Client: One residue stands out on this target: an arginine in an exposed loop, the strongest positive charge where the binder sits. The target is a DUF3558 domain-containing protein from Sphingomonas, and the binder is an 83-residue minibinder.
Target sequence: MRQFGSVGLLMLAAALAACGKSADAPPAGDAAPSQAAAAGSKACDVLTEQDAERAFGRDAEKLPADGGAAGLDICQFGFQGERLMDTGNTSVIVKDVDFASAKKGVVDQGSKIEPIAGIGDEAFWSDDFGLYVGKGGRTAIYLFAVGGQDATNKAKTIELAKATVQRL
Starting binder: MLKNIDREDLEDALEIVEDAMKNIGGANISAIRQYARFRKVLRMLKEEGVPGIDGLDVDNPFAVAADPDALRKLRDALKELLA

The predicted pose of the binder on its target:
């Protein structure tokens, strides 16, 4: 039913140690530190730091993107204040899985879904699992949570996806 | 010396941990959605020296979220602080 294994999250954490998340500056010189070897992140192509900062209304930083070790393509940005209510992040997970299969996985877990119009080829919201968007044979999962903003987190997730889905 | 954990933060932390417990058994989407807040919960409890979590890898939020025993220890520690 649920497609889970504790291995997925553990593998994500293990990959973190190998990541090129350092704030190296060098696009021009291109002596870029050894990022994950030639591996691009489609999730990081879709979601940029500027997108996240616009959605938060404040500066943010790139967070560890551990999905590579678990086979998940994740990009994350967030900020951390003194309290939980002043702390948040947003993430995109990109999966090369057809949308109908991803939707079935959510529904089979007993989660209700709400169709969302105007994003990609098809989209739905799940309170439990975030916003799922299908486009071009890929599925993206958009996740957004800022403390103290439960009532707006869904709307912010949708707004972010509308702004970024053309890059999926 | 109490630092930066008031009761409202403890209640929020408990909710975050309890939500993460609902997604045990696979990729923990709830923990990914709450990554920054979950990481802050771990750091806050470690900084305060909260008992019952000494064996948890608080520098590895994904590993903690993937471990049902770790999540249960966090929940129990938070409930004790809120009692």
């Amino acid at each position: 039913m649920r497609q889970f294994g504790s291995v997925g999250l553990l593998m994500l954490a293990a990959a973190l140690a190998a990541c090129g998340k350092s704030a190296d500056a060098p696009p021009a010189g291109d002596a870029a530190p050894s990022q994950a070897a030639a591996a691009g992140s489609k999730a990081c192509d879709v979601l940029t730091e500027q997108d996240a900062e616009r959605a938060f209304g404040r500066d943010a930083e790139k967070l560890p993107a551990d999905g590579g070790a678990a086979g998940l393509d994740i990009c994350q940005f967030g900020f951390q204040g003194e309290r939980l209510m002043d702390t948040g992040n947003t993430s995109v997970i990109v999966k090369d899985v057809d949308f109908a299969s991803a939707k079935k996985g959510v529904v089979d877990q007993g989660s209700k879904i709400e169709p969302i119009a105007g994003i990609g080829d098809e989209a739905f919201w799940s309170d439990d699992f975030g916003l799922y968007v299908g486009k071009g044979g890929r599925t993206a999962i958009y996740l957004f949570a800022v403390g103290g903003q439960d009532a707006t987190n869904k709307a912010k997730t949708i707004e972010l996806a509308k702004a970024t889905v053309q890059r999926l | 010396m109490l630092k930066n954990i008031d009761r409202e933060d403890l209640e929020d932390a408990l909710e975050i941990v309890e939500d993460a417990m609902k997604n045990i058994g696979g990729a923990n989407i709830s923990a990914i959605r709450q990554y920054a807040r979950f990481r802050k919960v771990l750091r806050m409890l470690k900084e305060e020296g909260v008992p019952g979590i000494d064996g948890l890898d608080v520098d590895n939020p994904f590993a903690v979220a993937a471990d049902p025993d770790a999540l249960r220890k966090l929940r129990d520690a938070l409930k004790e602080l809120l009692a």
What meets that arginine at the start?

Consultant: It is the target's Arg83. Binder residues Asp6, Glu8 and Asp9 all form salt bridges with it. Binder helix 2 crosses the rest of the site, from target Leu84 to the strand residues Asn89, Phe129 and Leu143. All of this is modelled, not measured: each effect comes from comparing how a structure prediction model scores the interface before and after a replacement.

Client: The first trial is Lys40→Phe/Phe62→Leu. Lys40, on binder helix 2, lies along target Gln80, Glu82, Arg83, Leu84 and Thr87, and its side chain hydrogen-bonds to the backbone of Gly81 and Glu82. Phe62, on helix 3, rests on target Asp66. What happens?

Consultant: The pair is predicted to be beneficial, so both replacements enter the template. Phe40 gives up the hydrogen bonds and Thr87 but still covers target Gln80, Glu82, Arg83 and Leu84. Leu62 contacts target Asp66 and Gly68, and its own backbone hydrogen-bonds to Asp66. A likely reason is that an uncharged aromatic ring suits the surroundings of Arg83 better than a second positive charge, though the trial doesn't separate the two changes.

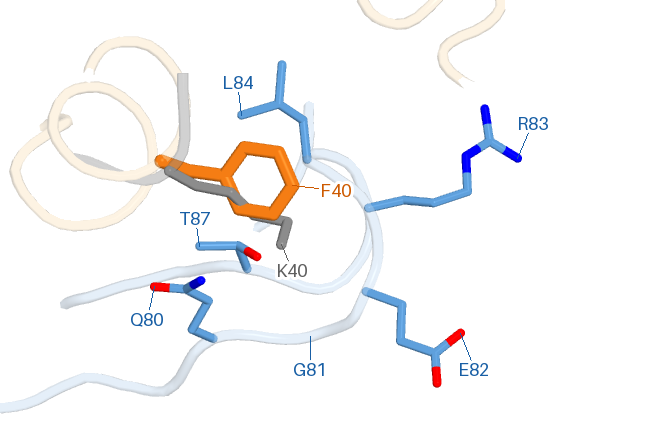
Binder Lys40→Phe, with the old side chain in gray, the new one in orange and target residues, including Arg83 and Leu84, in blue. These views use one predicted model apiece and draw its polar contacts as dashes; the text follows the consensus of the predictions, so the two can differ.

Client: Now Asp6→Pro/Tyr35→His. Asp6, in the loop before helix 1, has its salt bridge with target Arg83. Tyr35, on helix 2, touches target Leu63 and Gln76; its side chain hydrogen-bonds to the backbone of Pro64, and its own backbone to Asn89. Does the template change again?

Consultant: It does: predicted affinity is higher, and both replacements are kept. Pro6 loses the salt bridge but still lies against target Arg83, which keeps Glu8 and Asp9 as charged partners. His35 holds on to Leu63, Gln76 and the backbone bond to Asn89, and trades the Pro64 bond for a side-chain hydrogen bond to Gln76. That new polar contact may help, but the gain can't be assigned to either replacement alone.

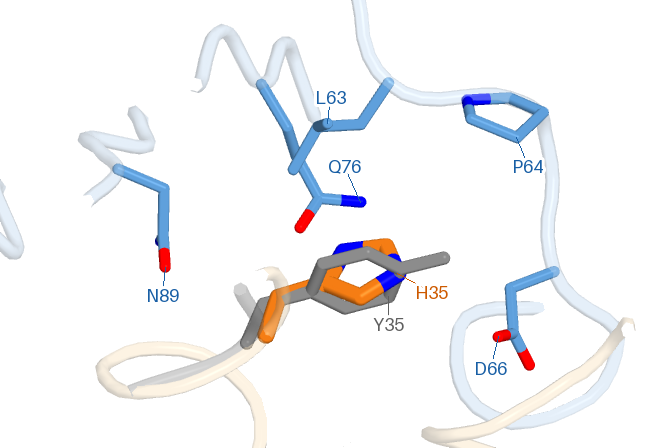
Binder Tyr35→His beside target residues Leu63, Pro64, Gln76 and Asn89.

Client: Next is Ile29→Gln/Pro61→Ala. Ile29, on helix 2, sits against target Phe129 and Leu143. Pro61, at the start of helix 3, only grazes Asp66. What does the prediction say?

Consultant: Computed binding goes down sharply, and the template stays as it was. Gln29 keeps no steady contact with the target, while Ala61 gains a backbone hydrogen bond to Asp66. The probable cause is a polar side chain where the target offers greasy ones.

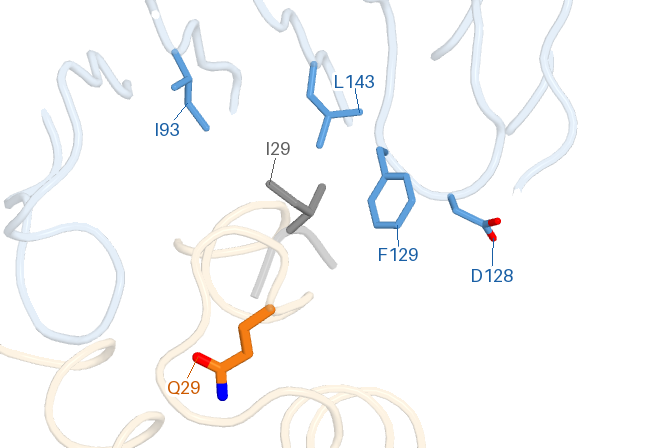
Binder Ile29→Gln near target residues Phe129 and Leu143.

Client: What about Ile29→Gln/Ser30→Pro? Ile29 has the same two target neighbors, and Ser30, next along helix 2, has no steady contact.

Consultant: This pair is predicted to be deleterious, and the template is unchanged. Neither Gln29 nor Pro30 settles against the target. Losing the greasy contact at 29 again fits the result. The loss is smaller than with Ala61 as the partner, and the contacts don't explain that difference.

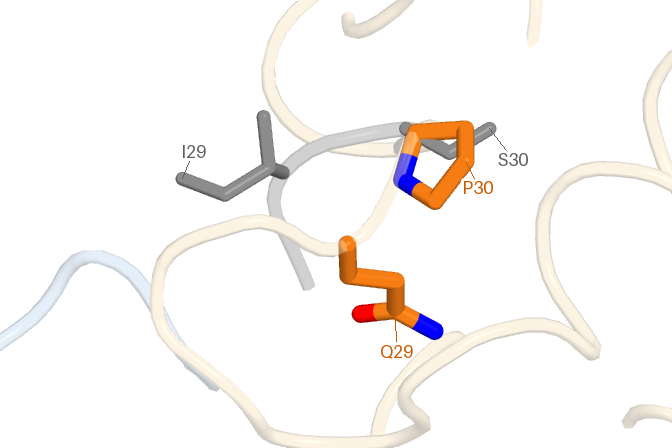
Binder Ile29→Gln/Ser30→Pro, with the old binder laid onto the new pose and no target residue close enough to be drawn.

Client: Then Arg33→Lys/Arg37→Lys, two replacements on helix 2 that keep the charge. Arg33's side chain hydrogen-bonds to the backbone of target Asp127 and Asp128 and rests on Leu143; its own backbone bonds to Asn89. Arg37 touches target Leu84, Met85, Thr87 and Ala145, and its side chain hydrogen-bonds to the backbone of Thr87 and Gly147. Is lysine good enough?

Consultant: Predicted binding is weaker with the two lysines, so the arginines stay. Lys33 keeps its backbone bond to Asn89 and touches target Leu143 and Ala145, but its side-chain hydrogen bonds are gone. Lys37 keeps only Leu84 and Thr87. Since the charge is the same, the lost hydrogen bonds are the likelier reason.

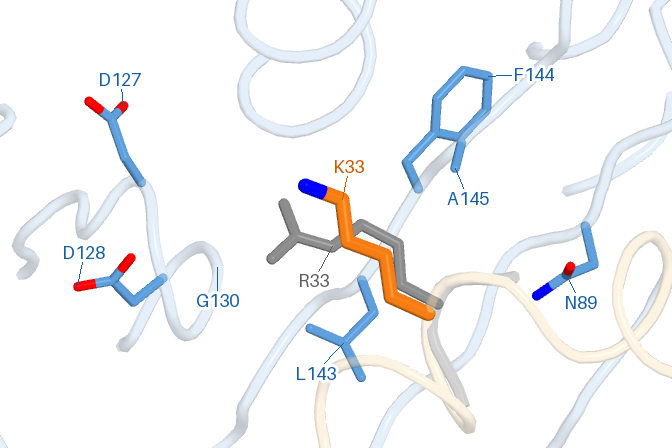
Binder Arg33→Lys near target residues Asn89, Asp127, Asp128 and Leu143.

Client: And Ile29→Gln/Arg37→Lys? That touches Ile29, on target Phe129 and Leu143, and Arg37, with its contacts from Leu84 to Gly147.

Consultant: Predicted affinity decreases by a large margin, and neither replacement is kept. Gln29 still meets target Phe129 but not Leu143, and Lys37 is again left with Leu84 and Thr87. Nearby, binder Ile32 loses target Ile74, Leu143 and its backbone bond to Asn89. Both replacements remove contacts, so the loss is probably shared.

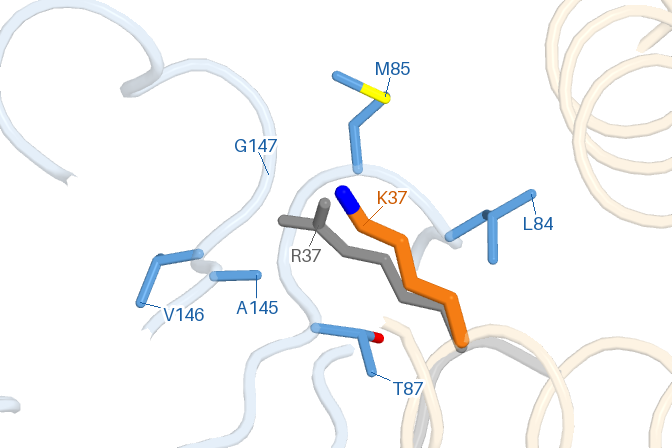
Binder Arg37→Lys near target residues Leu84, Met85, Thr87, Ala145 and Gly147.

Client: Now His35→Gln/Leu62→Phe. His35 touches target Leu63 and Gln76, with a side-chain bond to Gln76 and a backbone bond to Asn89. Leu62 sits on Asp66 and Gly68, with a backbone bond to Asp66. Phenylalanine would be back at 62, in a different setting.

Consultant: The pair is predicted to be deleterious, and His35 and Leu62 remain. Gln35 keeps target Leu63 and the backbone bond to Asn89 but loses Gln76 altogether. Phe62 keeps Leu62's contacts and adds Ala69 and Gln76, yet binder Ala63 loses its backbone bond to Asp66. The wider reach of Phe62 evidently doesn't compensate; the lost polar contact at 35 may be part of the reason.

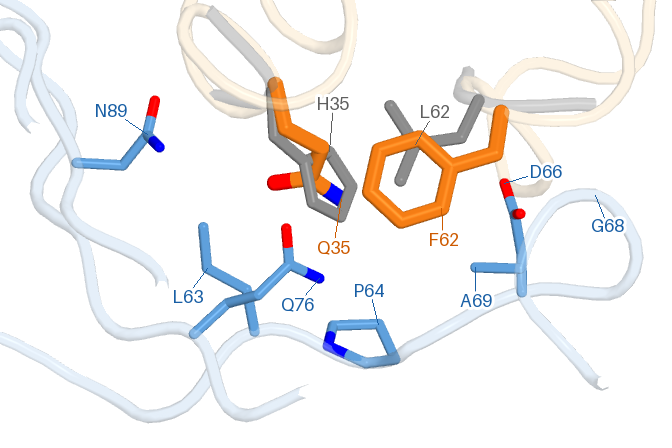
Binder His35→Gln/Leu62→Phe near target residues Leu63, Asp66, Ala69, Gln76 and Asn89.

Client: Consider Gly52→Ser/Pro61→Ala. Gly52 is in a binder loop with no steady target contact, and Pro61 only skims Asp66. Could this pass unnoticed?

Consultant: It doesn't: predicted binding is weaker, and the template holds. Ser52 still makes no steady contact, and Ala61 gains a backbone bond to target Asp66. Farther away, binder Asp9 loses Leu84, Asp12 loses Met85, and Arg33 loses its side-chain bond to the backbone of Asp128. Other contacts appear, so the contacts alone don't explain the result.

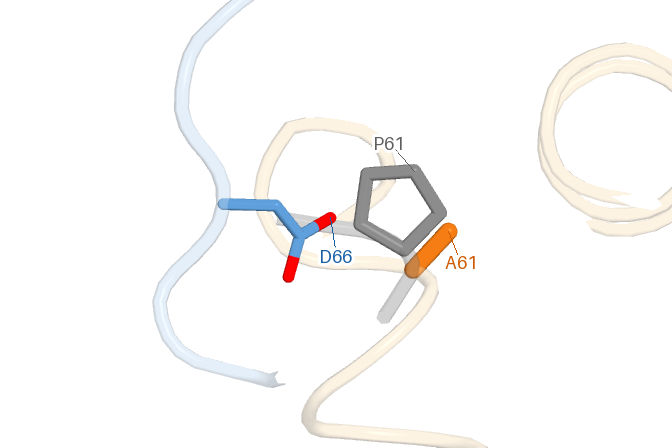
Binder Pro61→Ala beside target residue Asp66.

Client: Ile29→Val/Val41→Glu is next. Ile29 faces target Phe129 and Leu143; Val41, also on helix 2, rests on Leu84. Valine is at least still greasy.

Consultant: Computed binding falls a long way, and the template is unchanged. The model finds no placement it trusts, so the new contacts can't be read. An acid in place of a greasy residue beside target Leu84 is a plausible cause, but the part played by Val29 remains unknown.

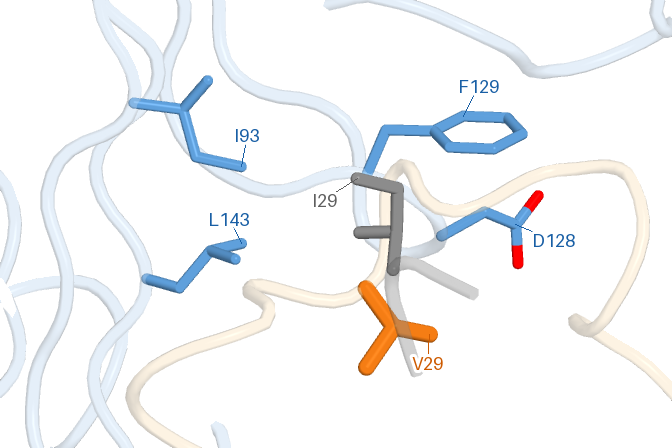
Binder Ile29→Val, laid onto the earlier design's pose, near target residues Phe129 and Leu143.

Client: How about Ala36→Leu/Arg37→Lys? Ala36, on helix 2, touches target Asn89 and bonds to it through its backbone. Arg37 has its usual contacts and two side-chain bonds.

Consultant: Predicted affinity is lower, so both originals stay. Leu36 keeps the backbone bond and reaches target Leu63, Gly78 and Phe79. Lys37 touches Leu84, Met85, Thr87 and Gly147 and keeps the bond to the Thr87 backbone, but not the one to Gly147. The added greasy contact doesn't make up for what is lost, perhaps in part that hydrogen bond.

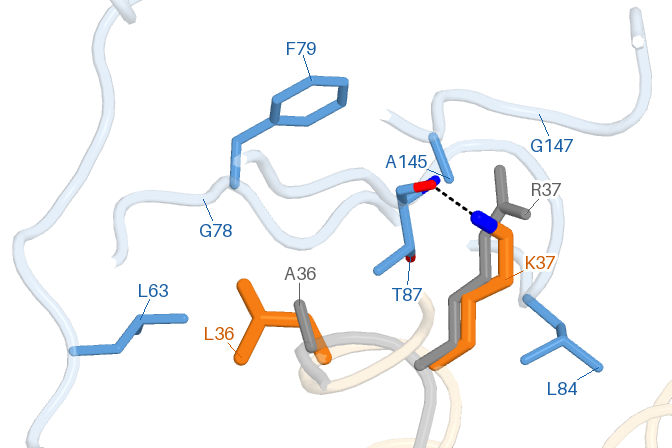
Binder Ala36→Leu/Arg37→Lys near target residues Leu63, Phe79, Leu84, Thr87 and Gly147.

Client: Back to the arginine, with Asp9→Glu/Asp12→Asn on helix 1. Asp9 lies on target Arg83 and Leu84 and has the salt bridge with Arg83; Asp12 touches Met85. The first replacement keeps the charge and the second removes it.

Consultant: The pair is predicted to be strongly deleterious, and neither replacement enters the template. No trustworthy placement emerges, so there are no new contacts to compare. Glutamate is longer than aspartate and asparagine is uncharged; either difference could matter, and this trial can't say which.

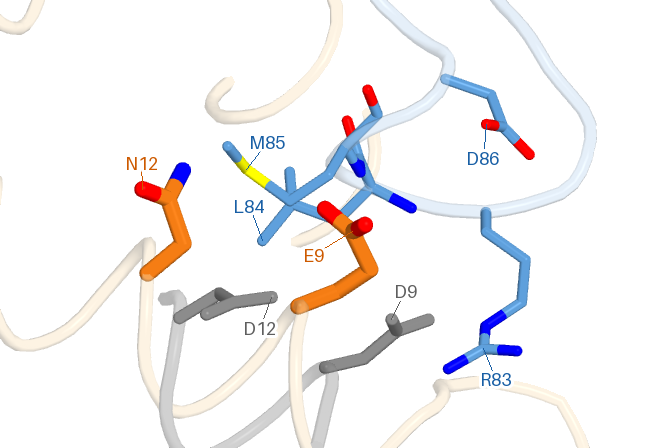
Binder Asp9→Glu/Asp12→Asn, laid onto the earlier design's pose, near target residues Arg83, Leu84 and Met85.

Client: Then Asp9→Lys/Leu62→Gln, which reverses the charge facing target Arg83 and puts a polar side chain where Leu62 meets Asp66 and Gly68.

Consultant: Predicted affinity drops heavily, and the template stays. The binder shifts on the target. Lys9 makes only faint contact with Gln80, Glu82 and Leu84, while binder Asp12 takes up a salt bridge with Arg83. Gln62 keeps Asp66 but loses Gly68 and its backbone bond. Repulsion between Lys9 and Arg83 is a likely contributor.

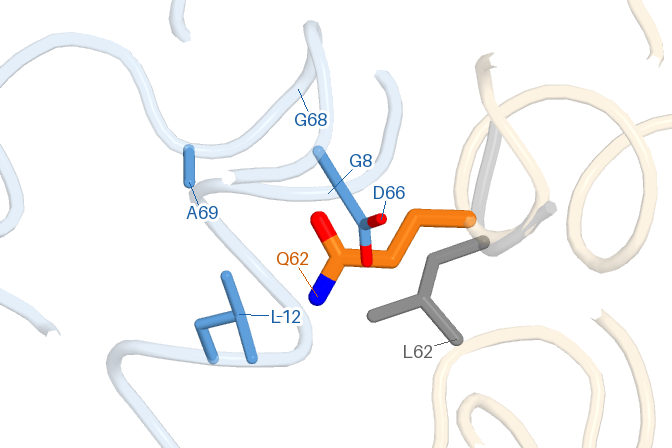
Binder Leu62→Gln, with the old binder laid onto the new pose, near target residues Asp66, Gly68 and Ala69.

Client: Ala36→Met/Arg37→Lys tries another long side chain at 36, where alanine touches only target Asn89, and again replaces Arg37 with its two side-chain bonds.

Consultant: Predicted binding is weaker here too, and nothing is carried forward. Met36 spreads over target Leu63, Gly78, Phe79, Gln80, Gly88 and Asn89. Lys37 keeps Leu84, Thr87 and Gly147, with a bond to the Gly147 backbone but none to Thr87. Binder Asn60 also loses its bond to the Gly67 backbone. More contact at 36 doesn't offset these losses, if they are indeed the cause.

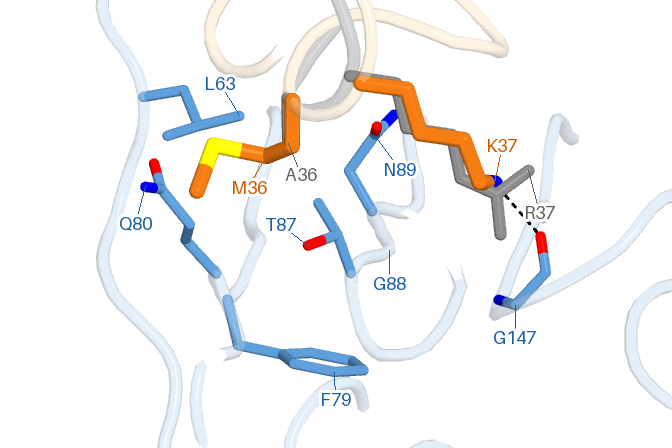
Binder Ala36→Met/Arg37→Lys near target residues Leu63, Phe79, Thr87, Asn89 and Gly147.

Client: Now Asn60→His/Pro61→Arg, where a binder loop runs into helix 3. Asn60 touches target Asp66, and its side chain bonds to the Gly67 backbone; Pro61 is barely in reach of Asp66. Would a positive charge near that aspartate help?

Consultant: Computed binding goes down by a wide margin, so Asn60 and Pro61 stay. The model gives no reliable placement, and any attraction between Arg61 and target Asp66 can't be seen. Loss of Asn60's hydrogen bond is one possible reason, but the two replacements can't be told apart.

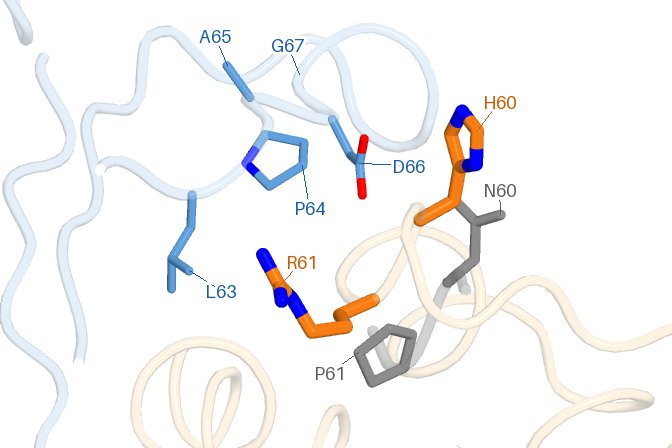
Binder Asn60→His/Pro61→Arg near target residues Pro64, Asp66 and Gly67.

Client: And Asp12→Asn/Phe40→Lys? Asp12 touches target Met85, and Phe40 covers Gln80, Glu82, Arg83 and Leu84. This puts lysine back at 40.

Consultant: It is predicted to be deleterious, by a large margin, and the template keeps Asp12 and Phe40. Again no placement can be trusted. Removing a negative charge while adding a positive one near target Arg83 is a likely reason, and it agrees with the gain seen when Lys40 was first replaced.

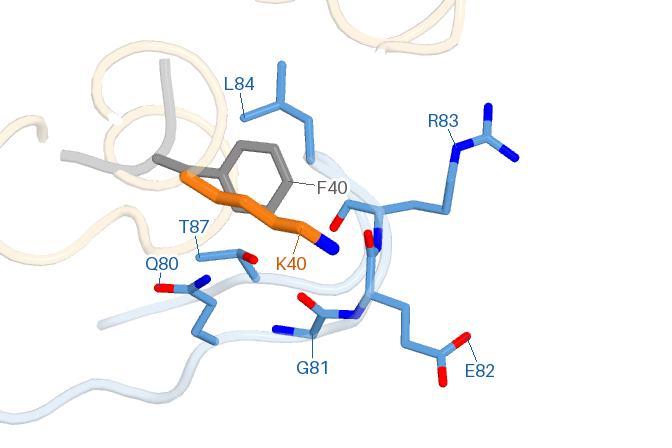
Binder Phe40→Lys, laid onto the earlier design's pose, near target residues Gln80, Glu82, Arg83 and Leu84.

Client: Which design comes out best overall?

Consultant: The template from the second trial, carrying Lys40→Phe, Phe62→Leu, Asp6→Pro and Tyr35→His. Its predicted binding is far stronger than the starting design's.
Best design: MLKNIPREDLEDALEIVEDAMKNIGGANISAIRQHARFRFVLRMLKEEGVPGIDGLDVDNPLAVAADPDALRKLRDALKELLA

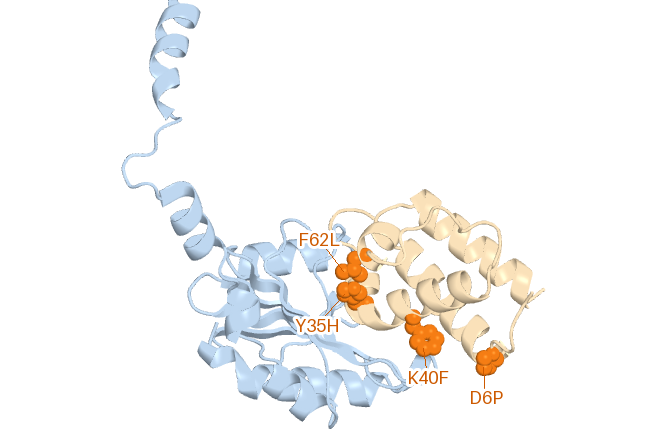
The whole final complex, with the target in pale blue, the binder in pale orange and the side chains that differ from the start as orange spheres.

Client: So what does this target want from a binder?

Consultant: Around target Arg83, the predictions favor acids at binder positions 8 and 9 and an aromatic at 40, with no lysine at 9 or 40. Asp12 also looks worth keeping, though it was only replaced alongside other residues. Position 29 wants a greasy side chain for target Phe129 and Leu143: glutamine fails with three different partners, while valine is unresolved. Val41, on Leu84, probably wants to stay greasy too.

Arginine is favored at 37, where lysine loses contacts or hydrogen bonds in every trial, and probably at 33. At 36, small alanine is the safer choice, although larger residues were tried only together with Lys37. His35 and Leu62 suit the region around target Gln76 and Asp66, and Asn60 and Pro61 are best left alone, with the single effects unseparated. Above all, a larger side chain that touches more of the target is not, by itself, predicted to bind better.